# Mutating a minibinder against an antibiotic biosynthesis monooxygenase

The target is an antibiotic biosynthesis monooxygenase from Actinomycetota, or possibly one domain of it. The binding site combines an exposed beta strand with a neighboring helical surface, where acidic side chains sit among nonpolar ones.

Target sequence: MAVIAVGEMFGISGRREELTTLLERFERWATGEPGCRRYAFTAALADPSRFLLLSEWESQEALDAHYRSDAFADFQLSLDGLLARPSELTVYSLEGALRPVDTRPMDPRDAD

Starting minibinder, 68 residues: HKKYSFEFLQDDAKFVKTFIRLEKGEGDADELIEKLLSILRVMNEDELDFVESAMGGELAKQLVDAVR

Predicted complex (target, then binder):
């Protein structure tokens, strides 16, 4: 069963380059992990100190192995002093097949 | 979905690295277990829930239960 993990981090003022260097290195490592389908850090357009992680994994077991890895622990230790506030992590488990999103404009009378 | 809030990521990282050493049989097991317990004692509930879930297994559950 696939899982999506979404992280949110805020970089400390004056150390953005250190943070982005670290994020880029870890992203490269993480995309090579067994069961990793996607691993990407992005910065918000309106607040370049706000970073989101979007990751997709083949299974919860693949995500758990990522969290148990030496590389993830080293990454977390390297974040010391680079973050301005507590980080957040949300894990979504996907059940069943994904359904295509219909992007056609909705007629209000069809919304029922 | 499960949501976790981490004040600082260092405690989780210290736990993981120490737990891996214990699993590999590196060093003194009693000393490693005491270190794991001391790390867990300073964690918040979200951090405890995270390490219990991510590590899995009976040992991690027993260690987390011991500090709750």
């Amino acid at each position: 069963m696939a899982v999506i993990a979404v992280g949110e981090m805020f970089g400390i003022s004056g150390r953005r380059e250190e943070l982005t260097t670290l994020l880029e290195r870890f992203e490269r490592w993480a995309t090579g992990e067994p069961g990793c389908r996607r691993y990407a850090f992005t910065a918000a357009l309106a607040d370049p100190s706000r970073f989101l992680l979007l990751s997709e994994w083949e299974s919860q077991e693949a995500l758990d192995a990522h969290y148990r890895s030496d590389a993830f622990a080293d990454f977390q230790l390297s974040l010391d002093g680079l973050l301005a506030r507590p980080s957040e992590l949300t894990v979504y488990s996907l059940e069943g097949a994904l359904r295509p999103v219909d992007t056609r404009p909705m007629d209000p009378r069809d919304a029922d | 979905h499960k949501k976790y809030s981490f004040e600082f990521l260092q405690d989780d990282a210290k736990f993981v690295k120490t737990f891996i050493r214990l699993e590999k049989g590196e060093g003194d097991a009693d000393e490693l277990i005491e270190k794991l317990l001391s790390i867990l004692r300073v964690m918040n509930e979200d951090e405890l829930d995270f390490v219990e879930s991510a590590m899995g297994g009976e040992l991690a559950k027993q260690l987390v239960d011991a500090v709750r």

The binder's short opening strand pairs with the target strand at Leu89 and Val91. Its first helix runs along the target from Asp70 to Asp80, and its third helix meets target Tyr67 and Arg68.

Each mutant is made from the current lead, the best design so far, and compared with it. All structures and effects on binding are computed from a model of the interface, and none has been measured.

## Y4H and L9H

Binder Tyr4, in the strand, rests against target Leu89 and pairs with its backbone, while binder Leu9, in the first helix, touches target Gln76. Both become histidine. The predicted consequence is preserved binding, and the starting design remains the lead.

The binder does move, however. Its His4 pairs with target Val91, its Lys2 with target Ser93, and its His9 touches target Pro86. The strand appears to slide by two residues into a comparable arrangement.

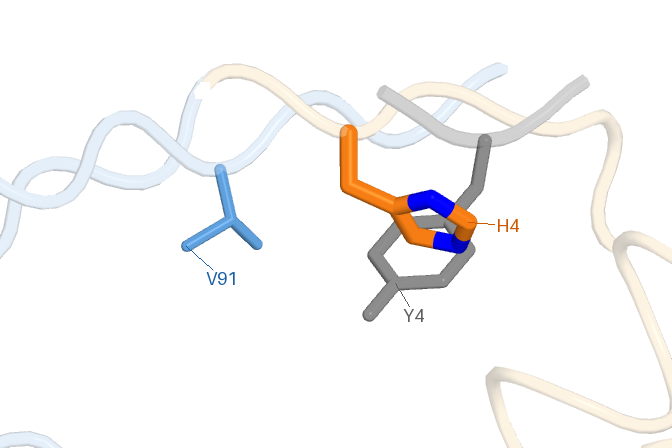
Y4H near target Val91, with the old binder laid onto the new pose, the old side chain in gray, the new one in orange and the target in blue. Only one of the repeated predictions is pictured each time, with dashes for its possible hydrogen bonds; some don't hold up in repeat predictions, and the text doesn't count them.

## V16L and A54S

Binder Val16, which touches target Arg68 and Ala73, becomes leucine. Binder Ala54, which touches target Tyr67 and hydrogen bonds through its backbone to Arg68, becomes serine. Predicted binding resembles that of the current lead, so neither mutation is kept.

Both positions retain their links to target Arg68, but they lose Ala73 and Tyr67 respectively, and binder Met55 comes off Arg68. These contacts seem dispensable in this combination.

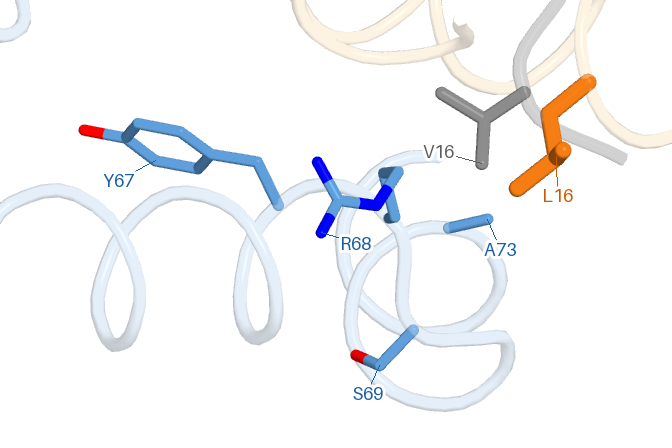
V16L beside target Tyr67, Arg68, Ser69 and Ala73.

## K17E

Binder Lys17, in the first helix, forms salt bridges with target Asp70 and Asp74 and lies against Ala73. Compared with the current lead, K17E produces looser predicted binding and is discarded.

The model cannot place this mutant reliably. Charge is the likely cause, since glutamate brings a negative group to two aspartates that previously had a positive partner.

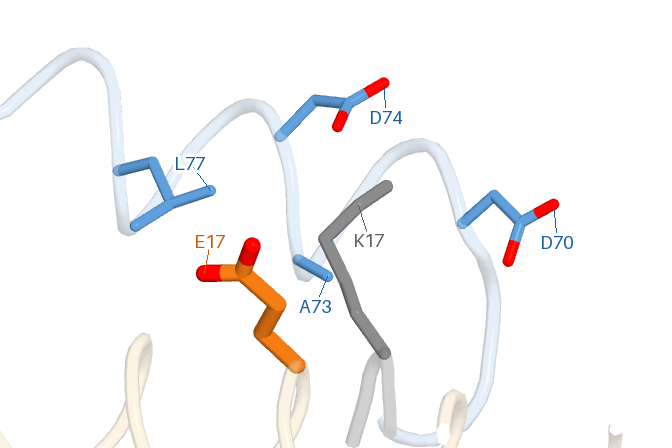
K17E with target Asp70, Ala73, Asp74 and Leu77.

## Y4T

Threonine replaces binder Tyr4, which meets target Leu89 through both packing and backbone pairing. Predicted binding drops, and tyrosine stays.

No dependable pose emerges. Threonine generally suits strands and can make the same backbone bonds, so the loss probably reflects the missing ring and the surface it covers.

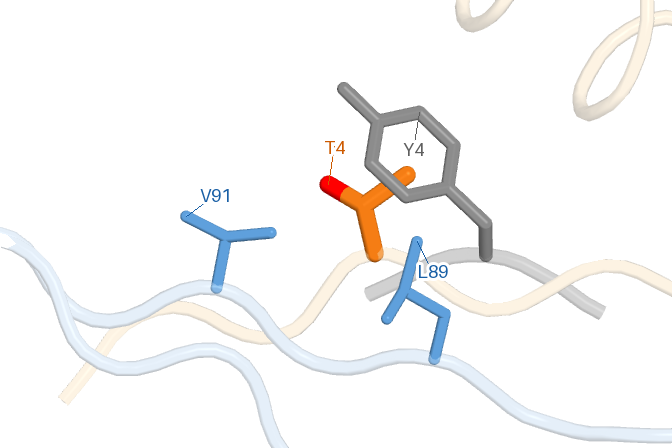
Y4T, laid onto the earlier design's pose, near target Leu89 and Val91.

## L9V and F50Y

Binder Leu9, against target Gln76, shortens to valine, and binder Phe50, against target Tyr67 and Leu89, becomes tyrosine. The modelled bond with the target is weaker than in the current lead, which stays in place.

The mutant's position is uncertain. Valine has less reach than leucine and tyrosine adds a polar group, but this pair alone cannot tell us which matters.

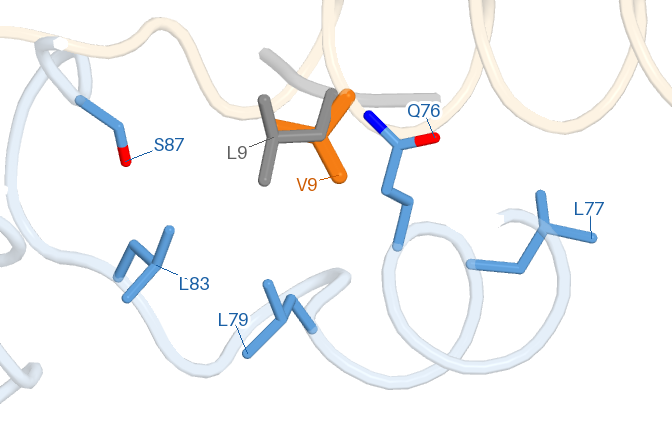
L9V, laid onto the earlier design's pose, with target Gln76, Leu77, Leu79, Leu83 and Ser87.

## F50Y

This time the only change is a hydroxyl on binder Phe50, the third-helix ring touching target Tyr67 and Leu89. The predicted grip tightens greatly, and F50Y becomes the current lead.

Tyr50 itself only grazes target Asp64, Tyr67 and Arg68. Elsewhere, binder Phe6 gains contact with target Pro86, and binder Gln10 touches and hydrogen bonds to target Gln76. The binder may settle differently, though the tyrosine's own contacts do not explain so large a gain. The result also points to L9V as the liability in the previous pair.

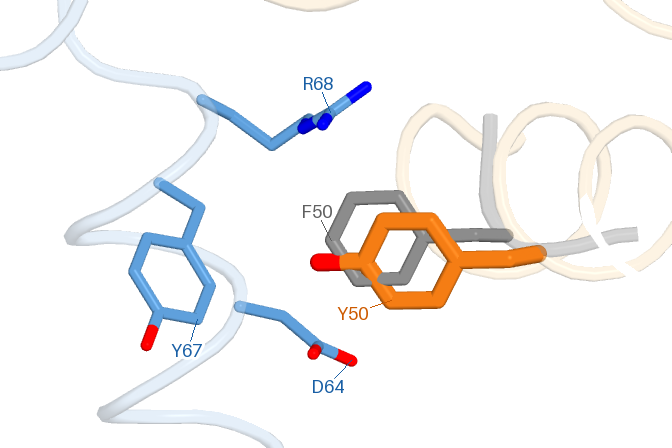
F50Y near target Asp64, Tyr67 and Arg68, with the old binder laid onto the new pose.

## L9I

In the new lead, binder Leu9 touches both target Gln76 and Leu89. The predicted consequence of swapping it for isoleucine is greatly weakened binding, so leucine stays.

The model offers no trustworthy arrangement. The two residues are equal in size, which suggests a problem of shape: isoleucine, like valine, branches next to the backbone and may fit this spot poorly.

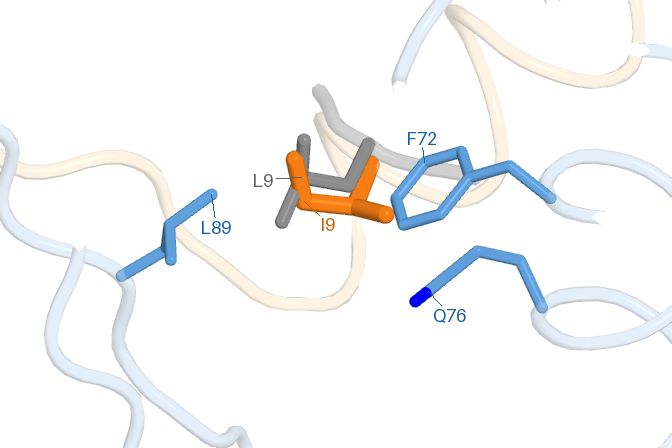
L9I among target Phe72, Gln76 and Leu89.

## F6H

Binder Phe6, at the start of the first helix, nestles against target Leu83, Pro86 and Ser87 and shares a backbone hydrogen bond with Ser87. Predicted binding by the F6H mutant trails far behind that of the current lead, and it is dropped.

His6 keeps most of these contacts and adds a hydrogen bond to target Ser87, but loses Leu83. The extra polar bond apparently cannot replace a larger, greasier ring against that leucine.

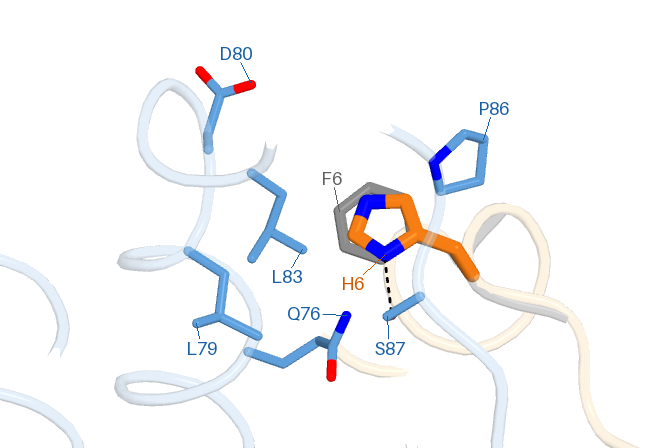
F6H with nearby target residues, including Leu83, Pro86 and Ser87.

## H1F and K17N

Binder His1, lying on target Thr90 and Tyr92, becomes phenylalanine, while binder Lys17, bridging target Asp70 and Asp74, becomes asparagine. Together they produce much looser predicted binding, and neither is kept.

The new contacts cannot be read with confidence. A short, neutral asparagine cannot form the salt bridges, which is a plausible cause, although H1F may contribute too.

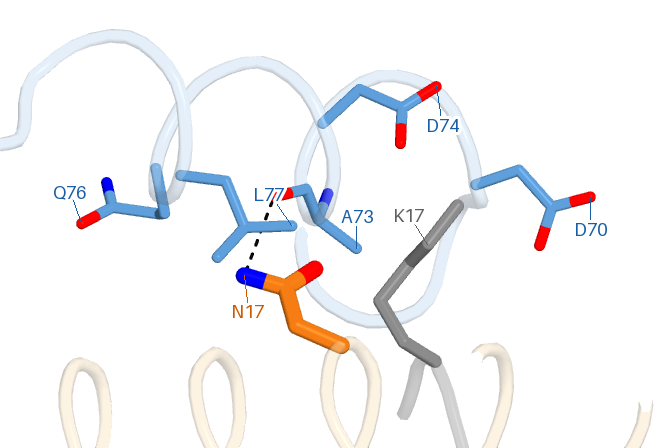
K17N facing target Asp70, Ala73, Asp74, Gln76 and Leu77.

## K17L

Leucine replaces binder Lys17, which lies against target Asp70 and Ala73 and pairs its charge with Asp70 and Asp74. Computed binding drops sharply, and the lead is unchanged.

The model finds no convincing placement. Leucine offers nonpolar surface without introducing repulsion, so the positive charge itself seems to be what this acidic patch needs.

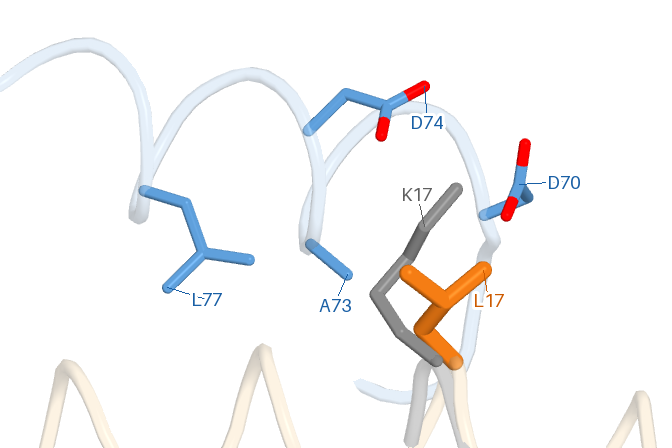
K17L, laid onto the earlier design's pose, with target Asp70, Ala73, Asp74 and Leu77.

## K14T

Binder Lys14, in the first helix, leans on target Leu77. In the K14T mutant, the predicted bond with the target is far weaker than in the current lead, so lysine remains.

With no reliable pose, the reason is tentative. Lysine's long hydrocarbon stem can cover a leucine, whereas threonine is short and less comfortable in a helix.

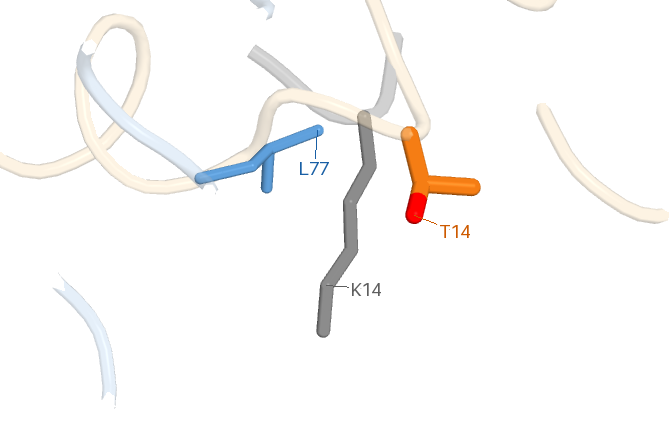
K14T, laid onto the earlier design's pose, beside target Leu77.

## Y4L

Binder Tyr4 now covers target Leu89 and Val91 while pairing with the Leu89 backbone. With leucine in its place, the modelled grip loosens greatly, and the mutation is rejected.

Where this mutant sits is unclear. Taken with Y4T, the result suggests that a flat ring suits this strand surface, and that being nonpolar is not enough.

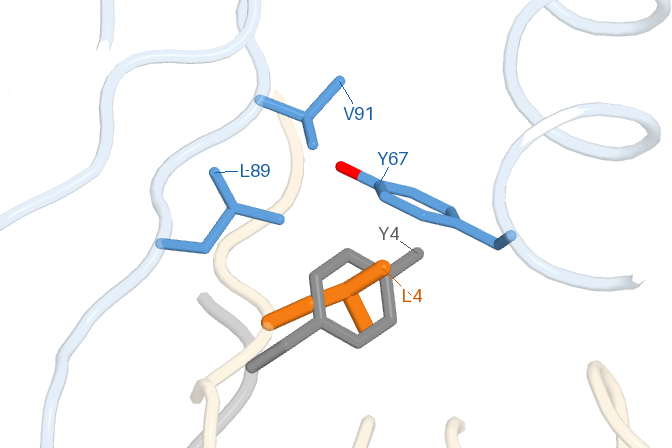
Y4L near target Tyr67, Leu89 and Val91.

## A54V

Binder Ala54, in the third helix, touches target Asp64 and Arg68 in the current lead. The predicted consequence of enlarging it to valine is strengthened binding, and A54V joins F50Y in the lead.

Val54 keeps both contacts, reaches target Tyr67 and makes a backbone hydrogen bond to Arg68. Binder Tyr50 also settles against target Tyr67. The added methyl groups probably fill spare room, outweighing the loss of binder Tyr4's packing and of the hydrogen bond from binder Gln10 to target Gln76.

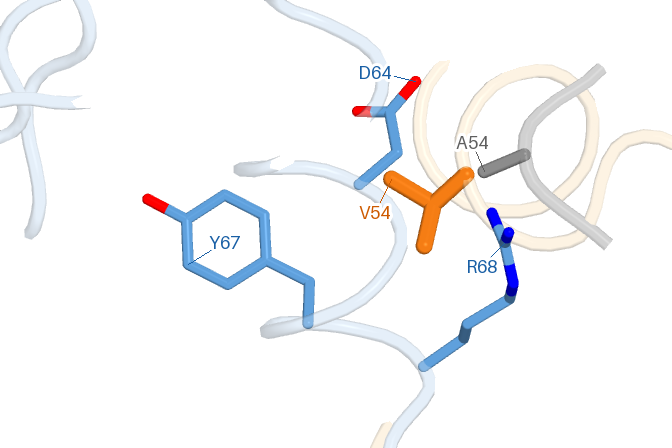
A54V with target Asp64, Tyr67 and Arg68.

## K3Q

Binder Lys3, in the strand, lies against target Thr90. Predicted binding by the K3Q mutant resembles that of the current lead, so lysine is retained.

Gln3 keeps that contact and adds hydrogen bonds to target Glu88 and Thr90. These may gain little because such polar groups can bond just as well with water.

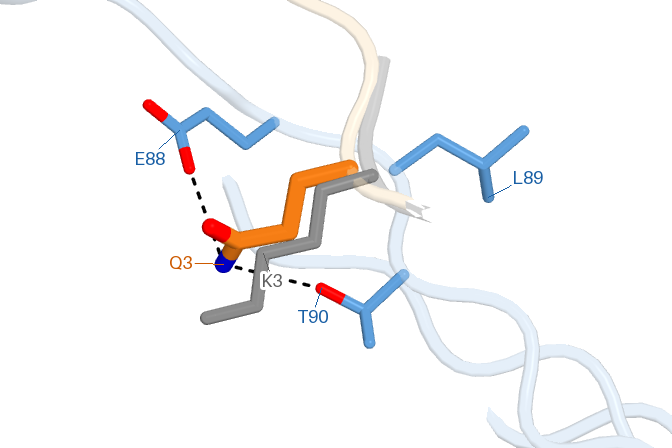
K3Q alongside target Glu88, Leu89 and Thr90.

## S53R

Binder Ser53, in the third helix, only brushes target Asp64. Compared with the current lead, S53R produces tighter predicted binding and is carried forward.

Arg53 lies against target Asp64 and forms a salt bridge with it, likely because it has the reach and charge that serine lacks. Binder Gln10 and Ala13 also regain contact with target Gln76.

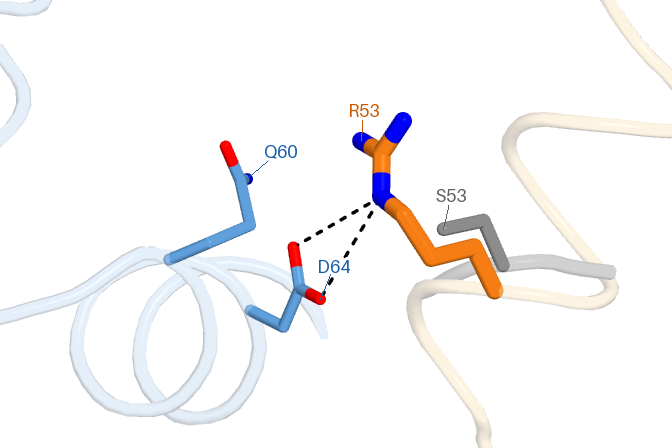
S53R near target Gln60 and Asp64.

## L9S

Small, polar serine replaces binder Leu9, which spans target Gln76 and Leu89. Predicted binding falls steeply, and the lead keeps its leucine.

Ser9 makes no lasting contact, and the binder shifts. Its Lys2 loses backbone pairing with target Val91, while its His1 leaves target Thr90 and Tyr92 to pair with Ser93. Leucine probably helps hold the binder in its original alignment.

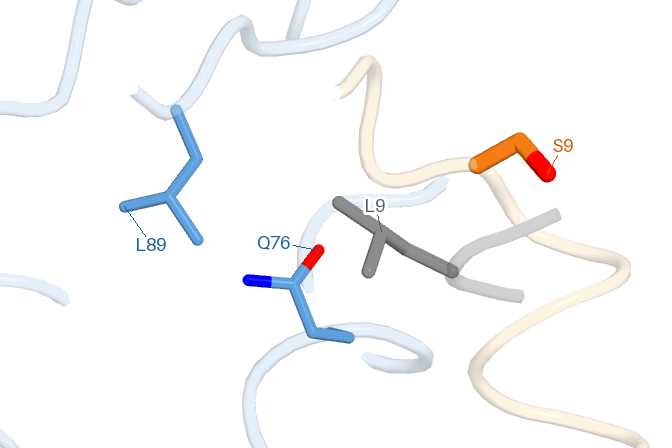
L9S with target Gln76 and Leu89.

## F6Y

Binder Phe6, against target Leu83, Pro86 and Ser87, gains a hydroxyl. The predicted grip neither tightens nor loosens, and the lead stays as it is.

Tyr6 holds on to target Leu83 and Pro86 but loses Ser87, including the backbone bond. Binder Gln10 switches its hydrogen bond to the backbone of target Gln76. Unlike histidine, tyrosine preserves the contact with target Leu83, which may be why it is tolerated.

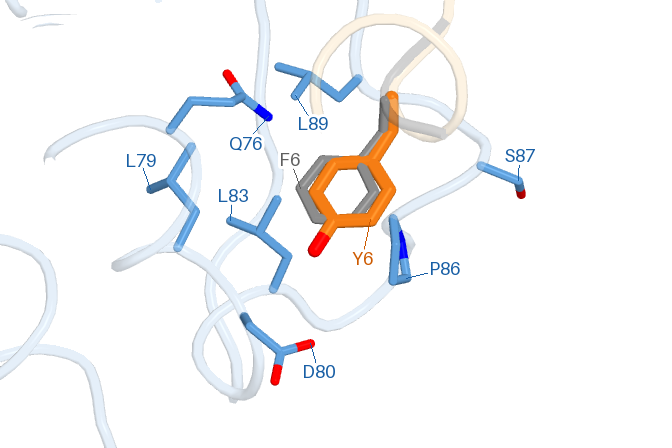
F6Y among target residues including Leu83, Pro86, Ser87 and Leu89.

## Y50F

Binder Tyr50, now resting on target Tyr67, reverts to phenylalanine. The computed consequence is preserved binding, and the lead keeps tyrosine.

Phe50 touches the same target residue, although binder Phe6 loses target Pro86. The hydroxyl that mattered so much earlier now seems dispensable, perhaps because binder Arg53 and Val54 help seat the third helix.

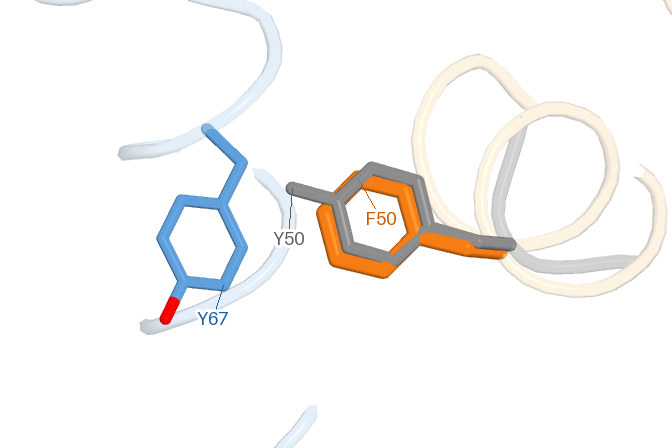
Y50F beside target Tyr67.

## H1P and F6Y

Binder His1, on target Thr90 and Tyr92, becomes proline, and binder Phe6, on target Leu83, Pro86 and Ser87, becomes tyrosine. Predicted binding surpasses that of the current lead, and both mutations are kept.

Both new residues retain their predecessors' contacts. Binder Lys3 gains a salt bridge to target Glu88 and a hydrogen bond to Thr90, while binder Gln10 moves its hydrogen bond to the backbone of target Gln76. Since F6Y alone is neutral, proline likely contributes, by itself or together with tyrosine, perhaps by stiffening the approach to the strand.

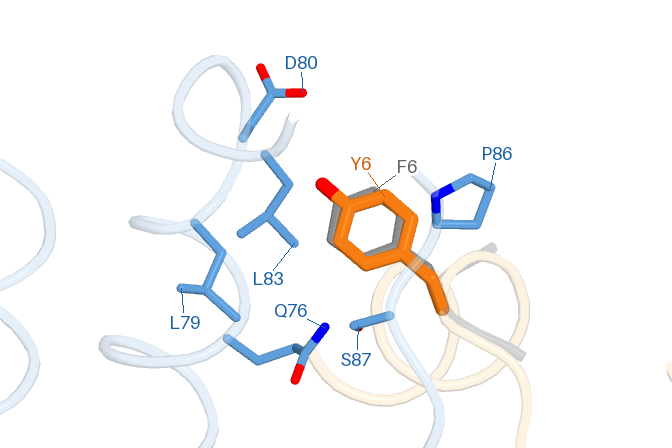
F6Y in the double mutant, with target residues including Gln76, Leu83, Pro86 and Ser87.

## The resulting design

The best design carries H1P, F6Y, F50Y, S53R and A54V. Its interface is modelled with confidence, and its predicted binding is far better than that of the start.

Final sequence: PKKYSYEFLQDDAKFVKTFIRLEKGEGDADELIEKLLSILRVMNEDELDYVERVMGGELAKQLVDAVR

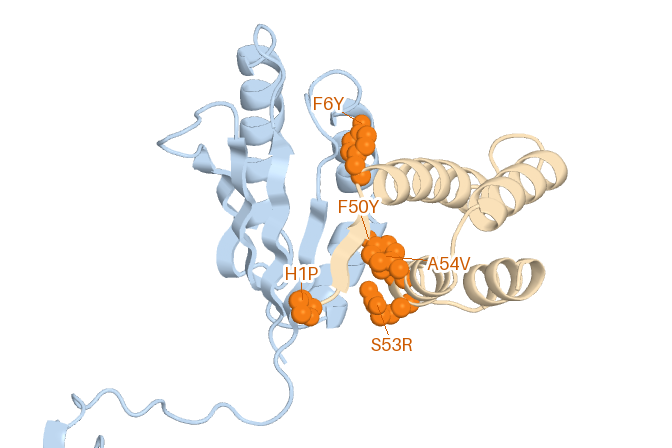
The final complex, with the target in pale blue, the binder in pale orange and side chains that differ from the start as orange spheres.

## What this target wants from a binder

The predictions favor a binder strand paired with target Leu89 and Val91, with tyrosine at position 4 rather than threonine or leucine. Position 3 accepts lysine or glutamine, and proline suits position 1 alongside binder Tyr6.

In the first helix, they favor phenylalanine or tyrosine at position 6 against target Leu83 and Pro86, and leucine at position 9 against target Gln76 and Leu89. Lysine is preferred both at position 14, over target Leu77, and at position 17, facing target Asp70 and Asp74. In the third helix, they favor an aromatic ring at position 50 and valine at 54 around target Tyr67, with arginine at 53 reaching target Asp64.

The predictions argue against removing or reversing the charge at position 17, histidine at 6, threonine at 14, and small or beta-branched residues at 9. Histidines at 4 and 9 together are tolerated, but with a shifted pose. Extra hydrogen bonds alone are a poor guide here, and well-fitted nonpolar side chains and positive charges facing the target's aspartates appear to count for more.